The starting design was a 66-residue minibinder aimed at an rRNA methyltransferase from a Desulfurococcaceae archaeon. All structures and outcomes here were computed, with no experiment to confirm them.

Target sequence: MVYYVGRVYRPSDDTWLLLDVLHERGPKGDLCIDLGAGSGILGIYALLNGFCKRVVFVDVMEDAVESARLNTVANKVHHVSVVALSDGVVGAGESVDIVIANPPYLPAQDPSRIDVTVEGGVEGYETVLNFIDFAREVLRRGGVLYLVYSSLSRPEVILAYLEDRGMRVSYSKYKRFFYETIYAVECVKT

Starting binder: MDLEKRYKLLAQILEAIGIEVEPDDEGDGYHLVFRASDDLSPEEKKEAMRAAFEALVAFFKALDEQ

The predicted pose of the binder on its target:
Amino acid sequence: MVYYVGRVYRPSDDTWLLLDVLHERGPKGDLCIDLGAGSGILGIYALLNGFCKRVVFVDVMEDAVESARLNTVANKVHHVSVVALSDGVVGAGESVDIVIANPPYLPAQDPSRIDVTVEGGVEGYETVLNFIDFAREVLRRGGVLYLVYSSLSRPEVILAYLEDRGMRVSYSKYKRFFYETIYAVECVKT
Amino acid sequence: MDLEKRYKLLAQILEAIGIEVEPDDEGDGYHLVFRASDDLSPEEKKEAMRAAFEALVAFFKALDEQ
């Protein structure tokens, strides 16, 4: 059961594509982070399927934090969960096994009024790059990032950035829609 | 120390370093929701959150060693 409070991003094709990748890859981690958690569905899925022993849910939106909190209780995983209202800064580098990241990635329709629930900046990739930096900092060597992004957000920039940061793409899937392709990737920190 | 008391101690430590922790009124004691205080500068917020996550990692590792 999943509850939504206010302006929380609801599951869509990007969420389902990332869940497919998690299911197919079957990762194992003791400590995981659901970054840009929204409702918390990705982190909760990872807990319920034994991919993660514990999850820290991170979002900048108060409605998202409240939704994730309610959903961890509804799914009886709250005893292995912590929810943080944060812009993604974490400490104790190289302590996390898995990061699951669903950043806002759409280009801004109005650069003066960014919709932080879905838009990742003027070009779209800006917040995606921040999520990559966050994952790089906190993942242990050999740890894994699961990331989703759009063809509308300069995927060539995102892929080059992953390589530059030592985040090797080890698995990928995509789904094509009318004016957009959604990509989901598994990246190993080298 | 029992698990509920451990969570309350963690919340006290977090508040001492500038992290606001939401009360878990009538909850089961495991809903730790936190954020860096708005009174902190951007650099102070980064340091407080770093310290908070360090404390959280240590806390979970201590629980798992049982």

The binder's second strand and the loop leading into it ran alongside a target strand, with backbone hydrogen bonds from binder Leu32 and Phe34 to target Val83 and Leu85. Its second helix laid Phe53, Leu56 and Phe60 against a valine-rich patch and ended near the target's Lys53 and Arg54.

## Phe60→Gln

For the binder carrying Phe60→Gln, the predicted association was disfavored relative to the running best, at this point the starting design. The helical phenylalanine had rested against target Leu31, Arg54 and Val82. With glutamine, the complex could not be modelled reliably, probably because a polar amide is a poor cover for that largely greasy surface.

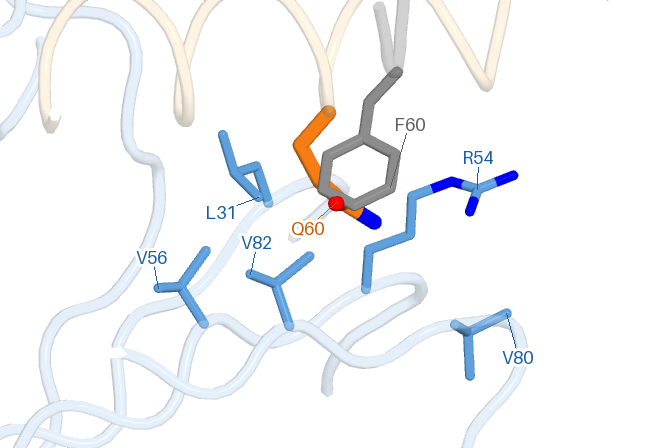
Phe60→Gln near target Leu31, Arg54 and Val82, with the old side chain gray, the new one orange and target residues blue. In every panel, a dashed line is a polar contact in that particular model; the discussion ignores those that don't recur across predictions.

## Val33→Ile

Val33→Ile appeared inconsequential for predicted binding. Both side chains reached from the strand to target Arg69, and binder His31 picked up a hydrogen bond to target Thr72. The extra carbon seemed tolerated but unrewarded, so valine stayed.

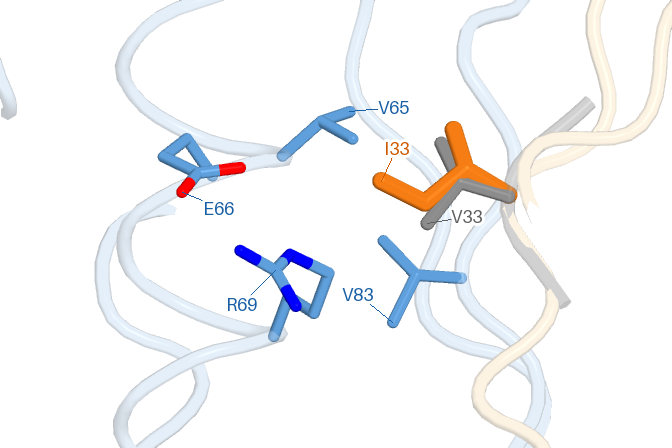
Val33→Ile near target Val65, Arg69 and Val83.

## Asp64→Trp

Asp64→Trp was expected to weaken the complex. Near the helix's end, aspartate had formed salt bridges with target Lys53 and Arg54. A bulky, neutral ring cannot replace that charge pairing, which may be why the variant found no convincing placement.

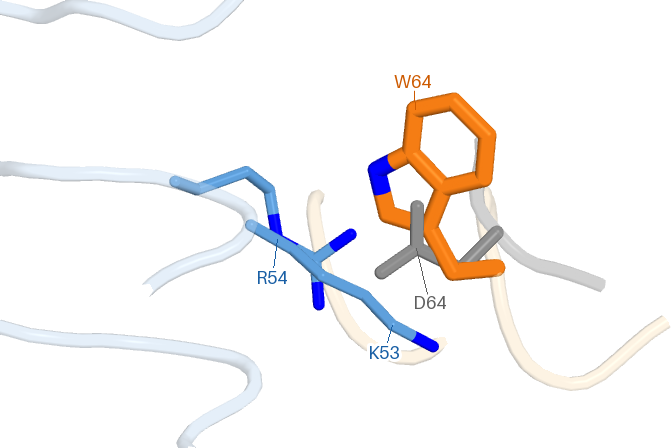
Asp64→Trp beside target Lys53 and Arg54.

## Leu56→Pro

For this binder, Leu56→Pro hindered predicted binding. Leucine had nestled against target Val56 and Val82, whereas the variant's position was uncertain. Proline lacks a backbone NH, so it probably disturbed the helix as well as removing a hydrophobic contact.

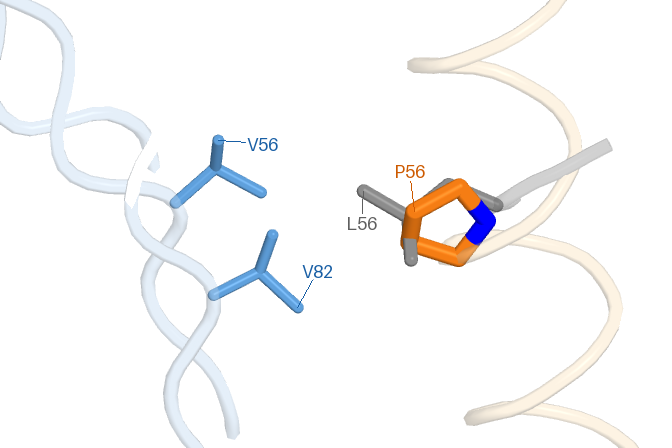
Leu56→Pro facing target Val56 and Val82.

## Leu32→Ala + Phe34→Glu

Against the running best, the Leu32→Ala + Phe34→Glu variant was predicted to bind more weakly. Both original side chains had touched target Val82, with Phe34 also reaching Ala84. No dependable arrangement emerged after the change. Shrinking one and charging the other plausibly spoiled the nonpolar contact beside the paired backbones, though their effects cannot be separated.

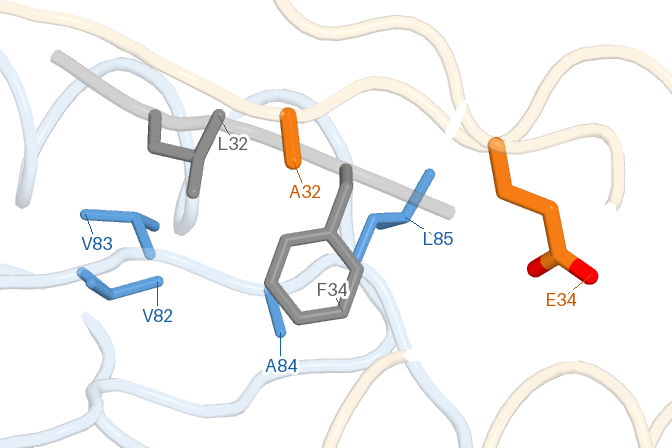
Leu32→Ala + Phe34→Glu, overlaid on the earlier design's pose, along target Val82 to Leu85.

## Phe34→Ile

I'd call Phe34→Ile a big winner for predicted binding, and it became the running best. Isoleucine kept the contacts with target Val82 and Ala84 and the backbone bonds to Val83 and Leu85. Elsewhere, binder Arg35 gained a salt bridge to target Glu62, and binder His31 a hydrogen bond to target Thr72. Isoleucine branches close to the backbone and favors strands, so it may have seated this segment better while remaining hydrophobic.

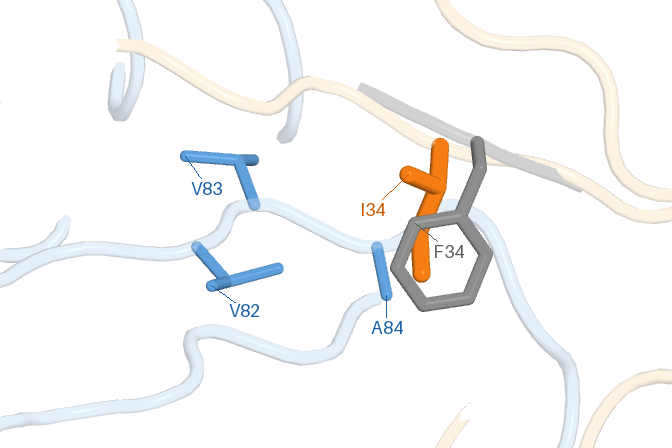
Phe34→Ile against target Val82, Val83 and Ala84.

## Asp28→Thr

With Asp28→Thr, the modelled association was favored over the running best, and the mutation was carried forward. The loop aspartate had hydrogen-bonded to target His78, while threonine made no lasting contact with the target. The contacts don't explain the gain, but that bond was apparently dispensable.

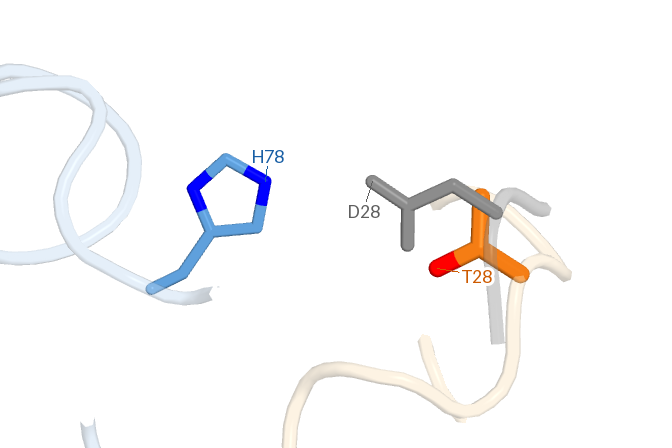
Asp28→Thr near target His78.

## Tyr30→Pro

Tyr30→Pro appeared detrimental to predicted binding. In the running best, this loop tyrosine only grazed target His78, His79 and Ser81, and proline still brushed both histidines. New hydrogen bonds, from binder Tyr7 to the backbone of target His79 and from the backbone of binder Thr28 to target His78, did not compensate. Proline may have constrained the loop awkwardly.

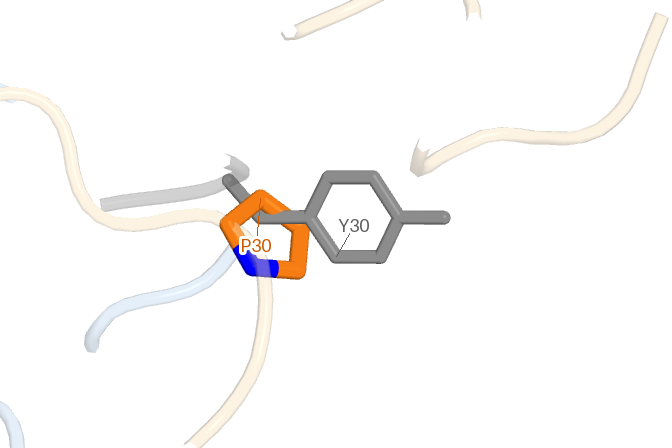
Tyr30→Pro, with no target residue close enough to draw.

## Leu63→Asp

Leu63→Asp was expected to weaken the complex greatly. The helical leucine had made only glancing contact with target Arg54. Aspartate formed a salt bridge there, and binder Tyr7 again bonded to target His79, but binder Val33 and Met49 lost touch with target Val83 and Ser86, respectively. Those distant losses suggest that leucine helped hold the binder's shape.

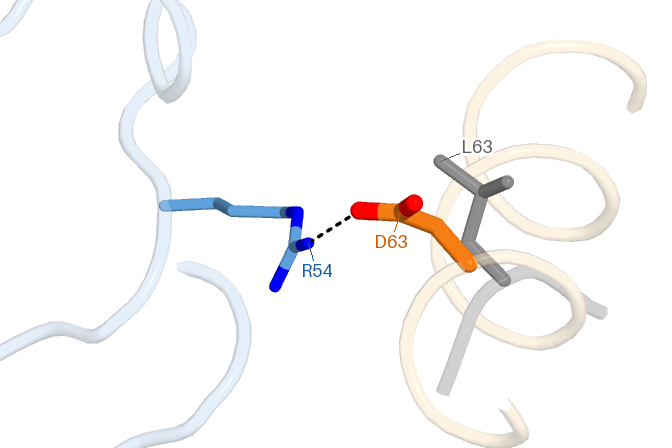
Leu63→Asp beside target Arg54.

## Leu63→Val

Leu63→Val hindered predicted binding, though less than aspartate had. Valine skimmed target Arg54 just as leucine did, and the binder's Tyr7 bond reappeared. Both replacements are shorter than leucine and less suited to a helix, which could account for both losses, with valine's nonpolar character softening the blow.

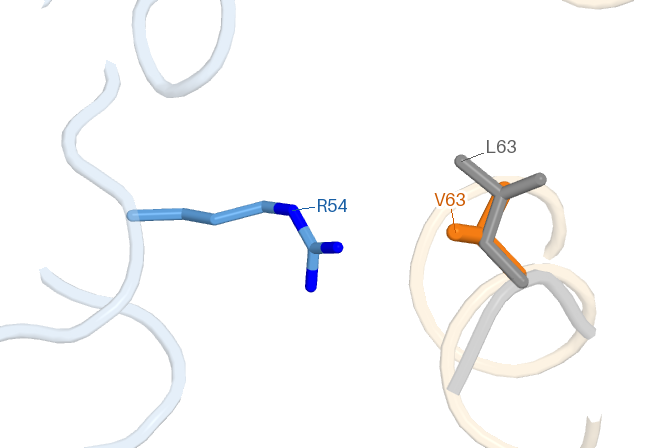
Leu63→Val beside target Arg54.

## Leu32→Tyr + Val33→Glu

The Leu32→Tyr + Val33→Glu variant was predicted to bind far more weakly than the running best. Tyrosine kept the backbone bond to target Val83 but lost leucine's contact with Val82. Glutamate traded valine's contacts with target Arg69 and Val83 for one with Val65, and sat near the similarly negative Glu66. Binder Met49 also left target Ser86. Poorer packing, charge repulsion or both could be responsible.

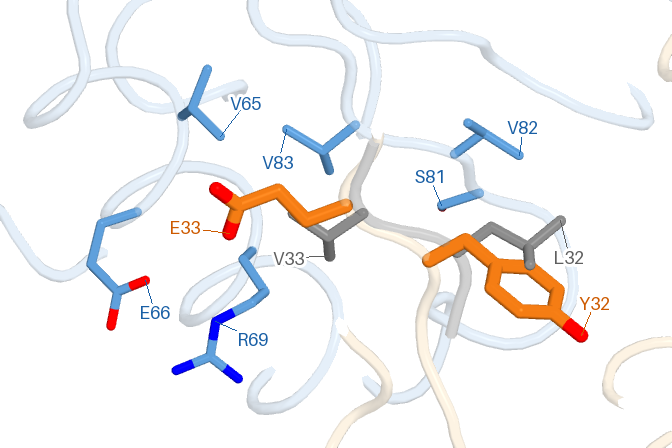
Leu32→Tyr + Val33→Glu near target Glu66, Arg69, Val82 and Val83.

## Leu32→Ile

I'd call Leu32→Ile a heavy loser for predicted binding. Isoleucine preserved both the contact with target Val82 and the backbone bond to Val83. However, binder His31, Val33 and Met49 slipped away from target His78, Val83 and Ser86, respectively, while binder Tyr7 gained its bond to target His79. Branching nearer the backbone may have nudged the neighboring residues out of place.

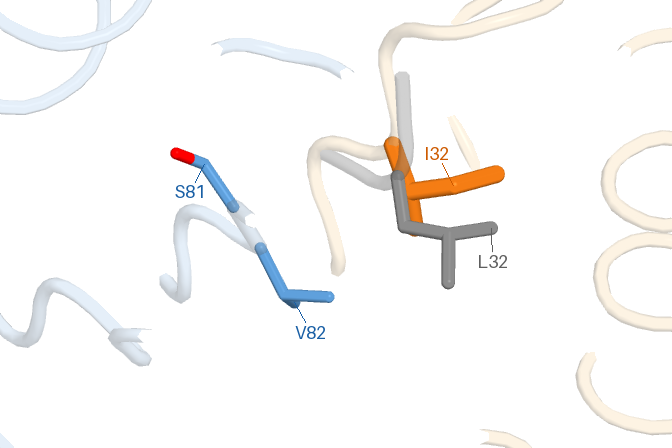
Leu32→Ile near target Ser81 and Val82.

## Arg50→Gly + Val57→Ala

For the binder carrying Arg50→Gly + Val57→Ala, the computed association was favored, making it the new running best. Both mutations shrank helix side chains. Arginine had leaned on target Gly91, whereas glycine lightly touched Val89 through Ala92. Valine had contacted target Ser95, and alanine only brushed it and Leu31.

Binder Lys46 gained contact with target Gly88 and a backbone hydrogen bond to Val90. Binder Glu47 also met that valine, although binder Phe53 lost target Val90 and Val96. Less bulk may have let the target loop settle against the helix, but neither mutation can be credited alone.

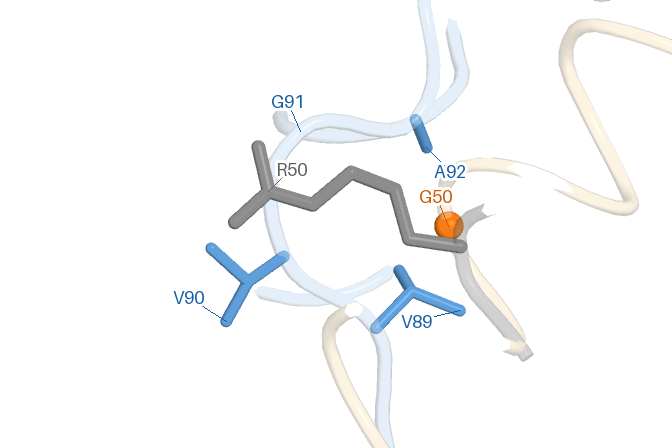
Arg50→Gly beside target Val89, Val90, Gly91 and Ala92.

## Pro42→Glu

Pro42→Glu appeared inconsequential for predicted binding and was not kept. Proline, early in the helix, had no persistent target contact. Glutamate brought a negative charge near target Asp87, while binder Glu26 gained a hydrogen bond to target His78. Any repulsion at this peripheral spot was presumably mild or offset.

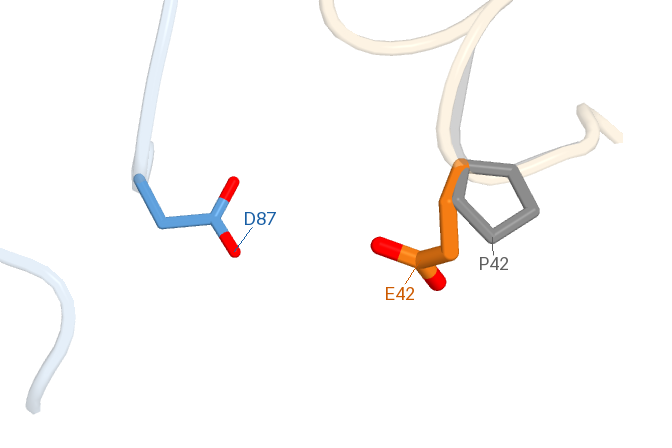
Pro42→Glu near target Asp87.

## Lys46→His

Lys46→His was expected to leave the complex about as strong, so lysine stayed. Histidine retained the contacts with target Gly88, Val89 and Val90 and the backbone bond to Val90, adding a hydrogen bond to Asp87. The shared contacts probably mattered more than the side chain's tip.

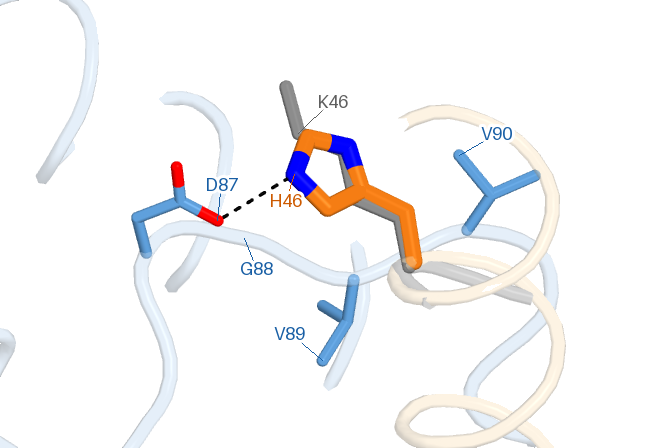
Lys46→His along target Asp87 to Val90.

## Leu32→Ile on the newer background

In the binder that now carried Gly50 and Ala57, Leu32→Ile hindered predicted binding, though less severely than before. Its own contacts with target Val82 and Val83 survived, and the binder's Tyr7 bond returned, but binder Val33 again lost target Val83. The repeat supports the idea that leucine's shape helps position its neighbor.

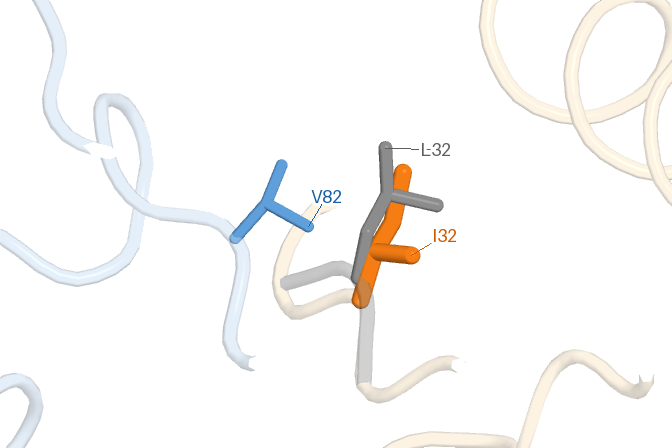
Leu32→Ile against target Val82.

## The overall best design

The best design combined Asp28→Thr + Phe34→Ile + Arg50→Gly + Val57→Ala. It was predicted to bind far better than the start, with a confidently modelled interface.

Its sequence: MDLEKRYKLLAQILEAIGIEVEPDDEGTGYHLVIRASDDLSPEEKKEAMGAAFEALAAFFKALDEQ

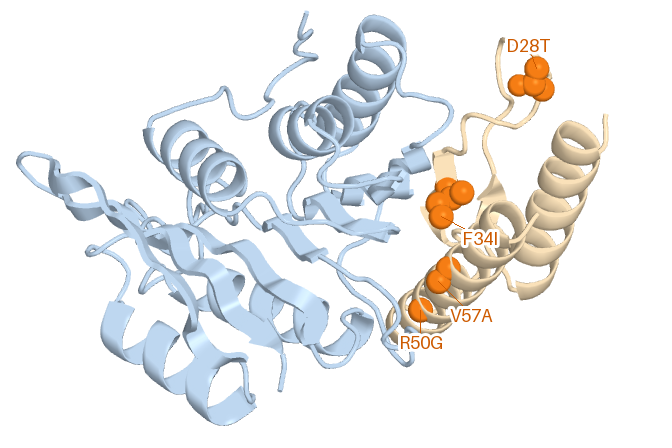
The final complex, with the target pale blue, the binder pale orange and side chains that differ from the start as orange spheres.

## What this target wants

The predictions favor a binder that pairs its backbone with target Val83 and Leu85 and surrounds Val82 with well-fitted hydrophobic side chains. That means leucine at binder position 32, valine or isoleucine at 33, and isoleucine at 34. On the flanks, binder His31 and Arg35 supply polar contacts to target Thr72 and Glu62.

On the binder's helix, they favor keeping Leu56 and Phe60 on the nonpolar patch, Leu63 despite its slight contact, and Asp64 opposite the target's Lys53 and Arg54. Binder Phe53 contacts a hydrophobic cluster that includes target Phe134 and Val138, though it was never varied. Small residues at binder positions 50 and 57 were favored as a pair, and either lysine or histidine served at 46.

The predictions argue against proline at binder positions 30 and 56, reshaping Leu32, and polar or charged replacements for the hydrophobic core of the interface. An added hydrogen bond or salt bridge was no guarantee of better predicted binding, especially when nonpolar contacts were lost along the way.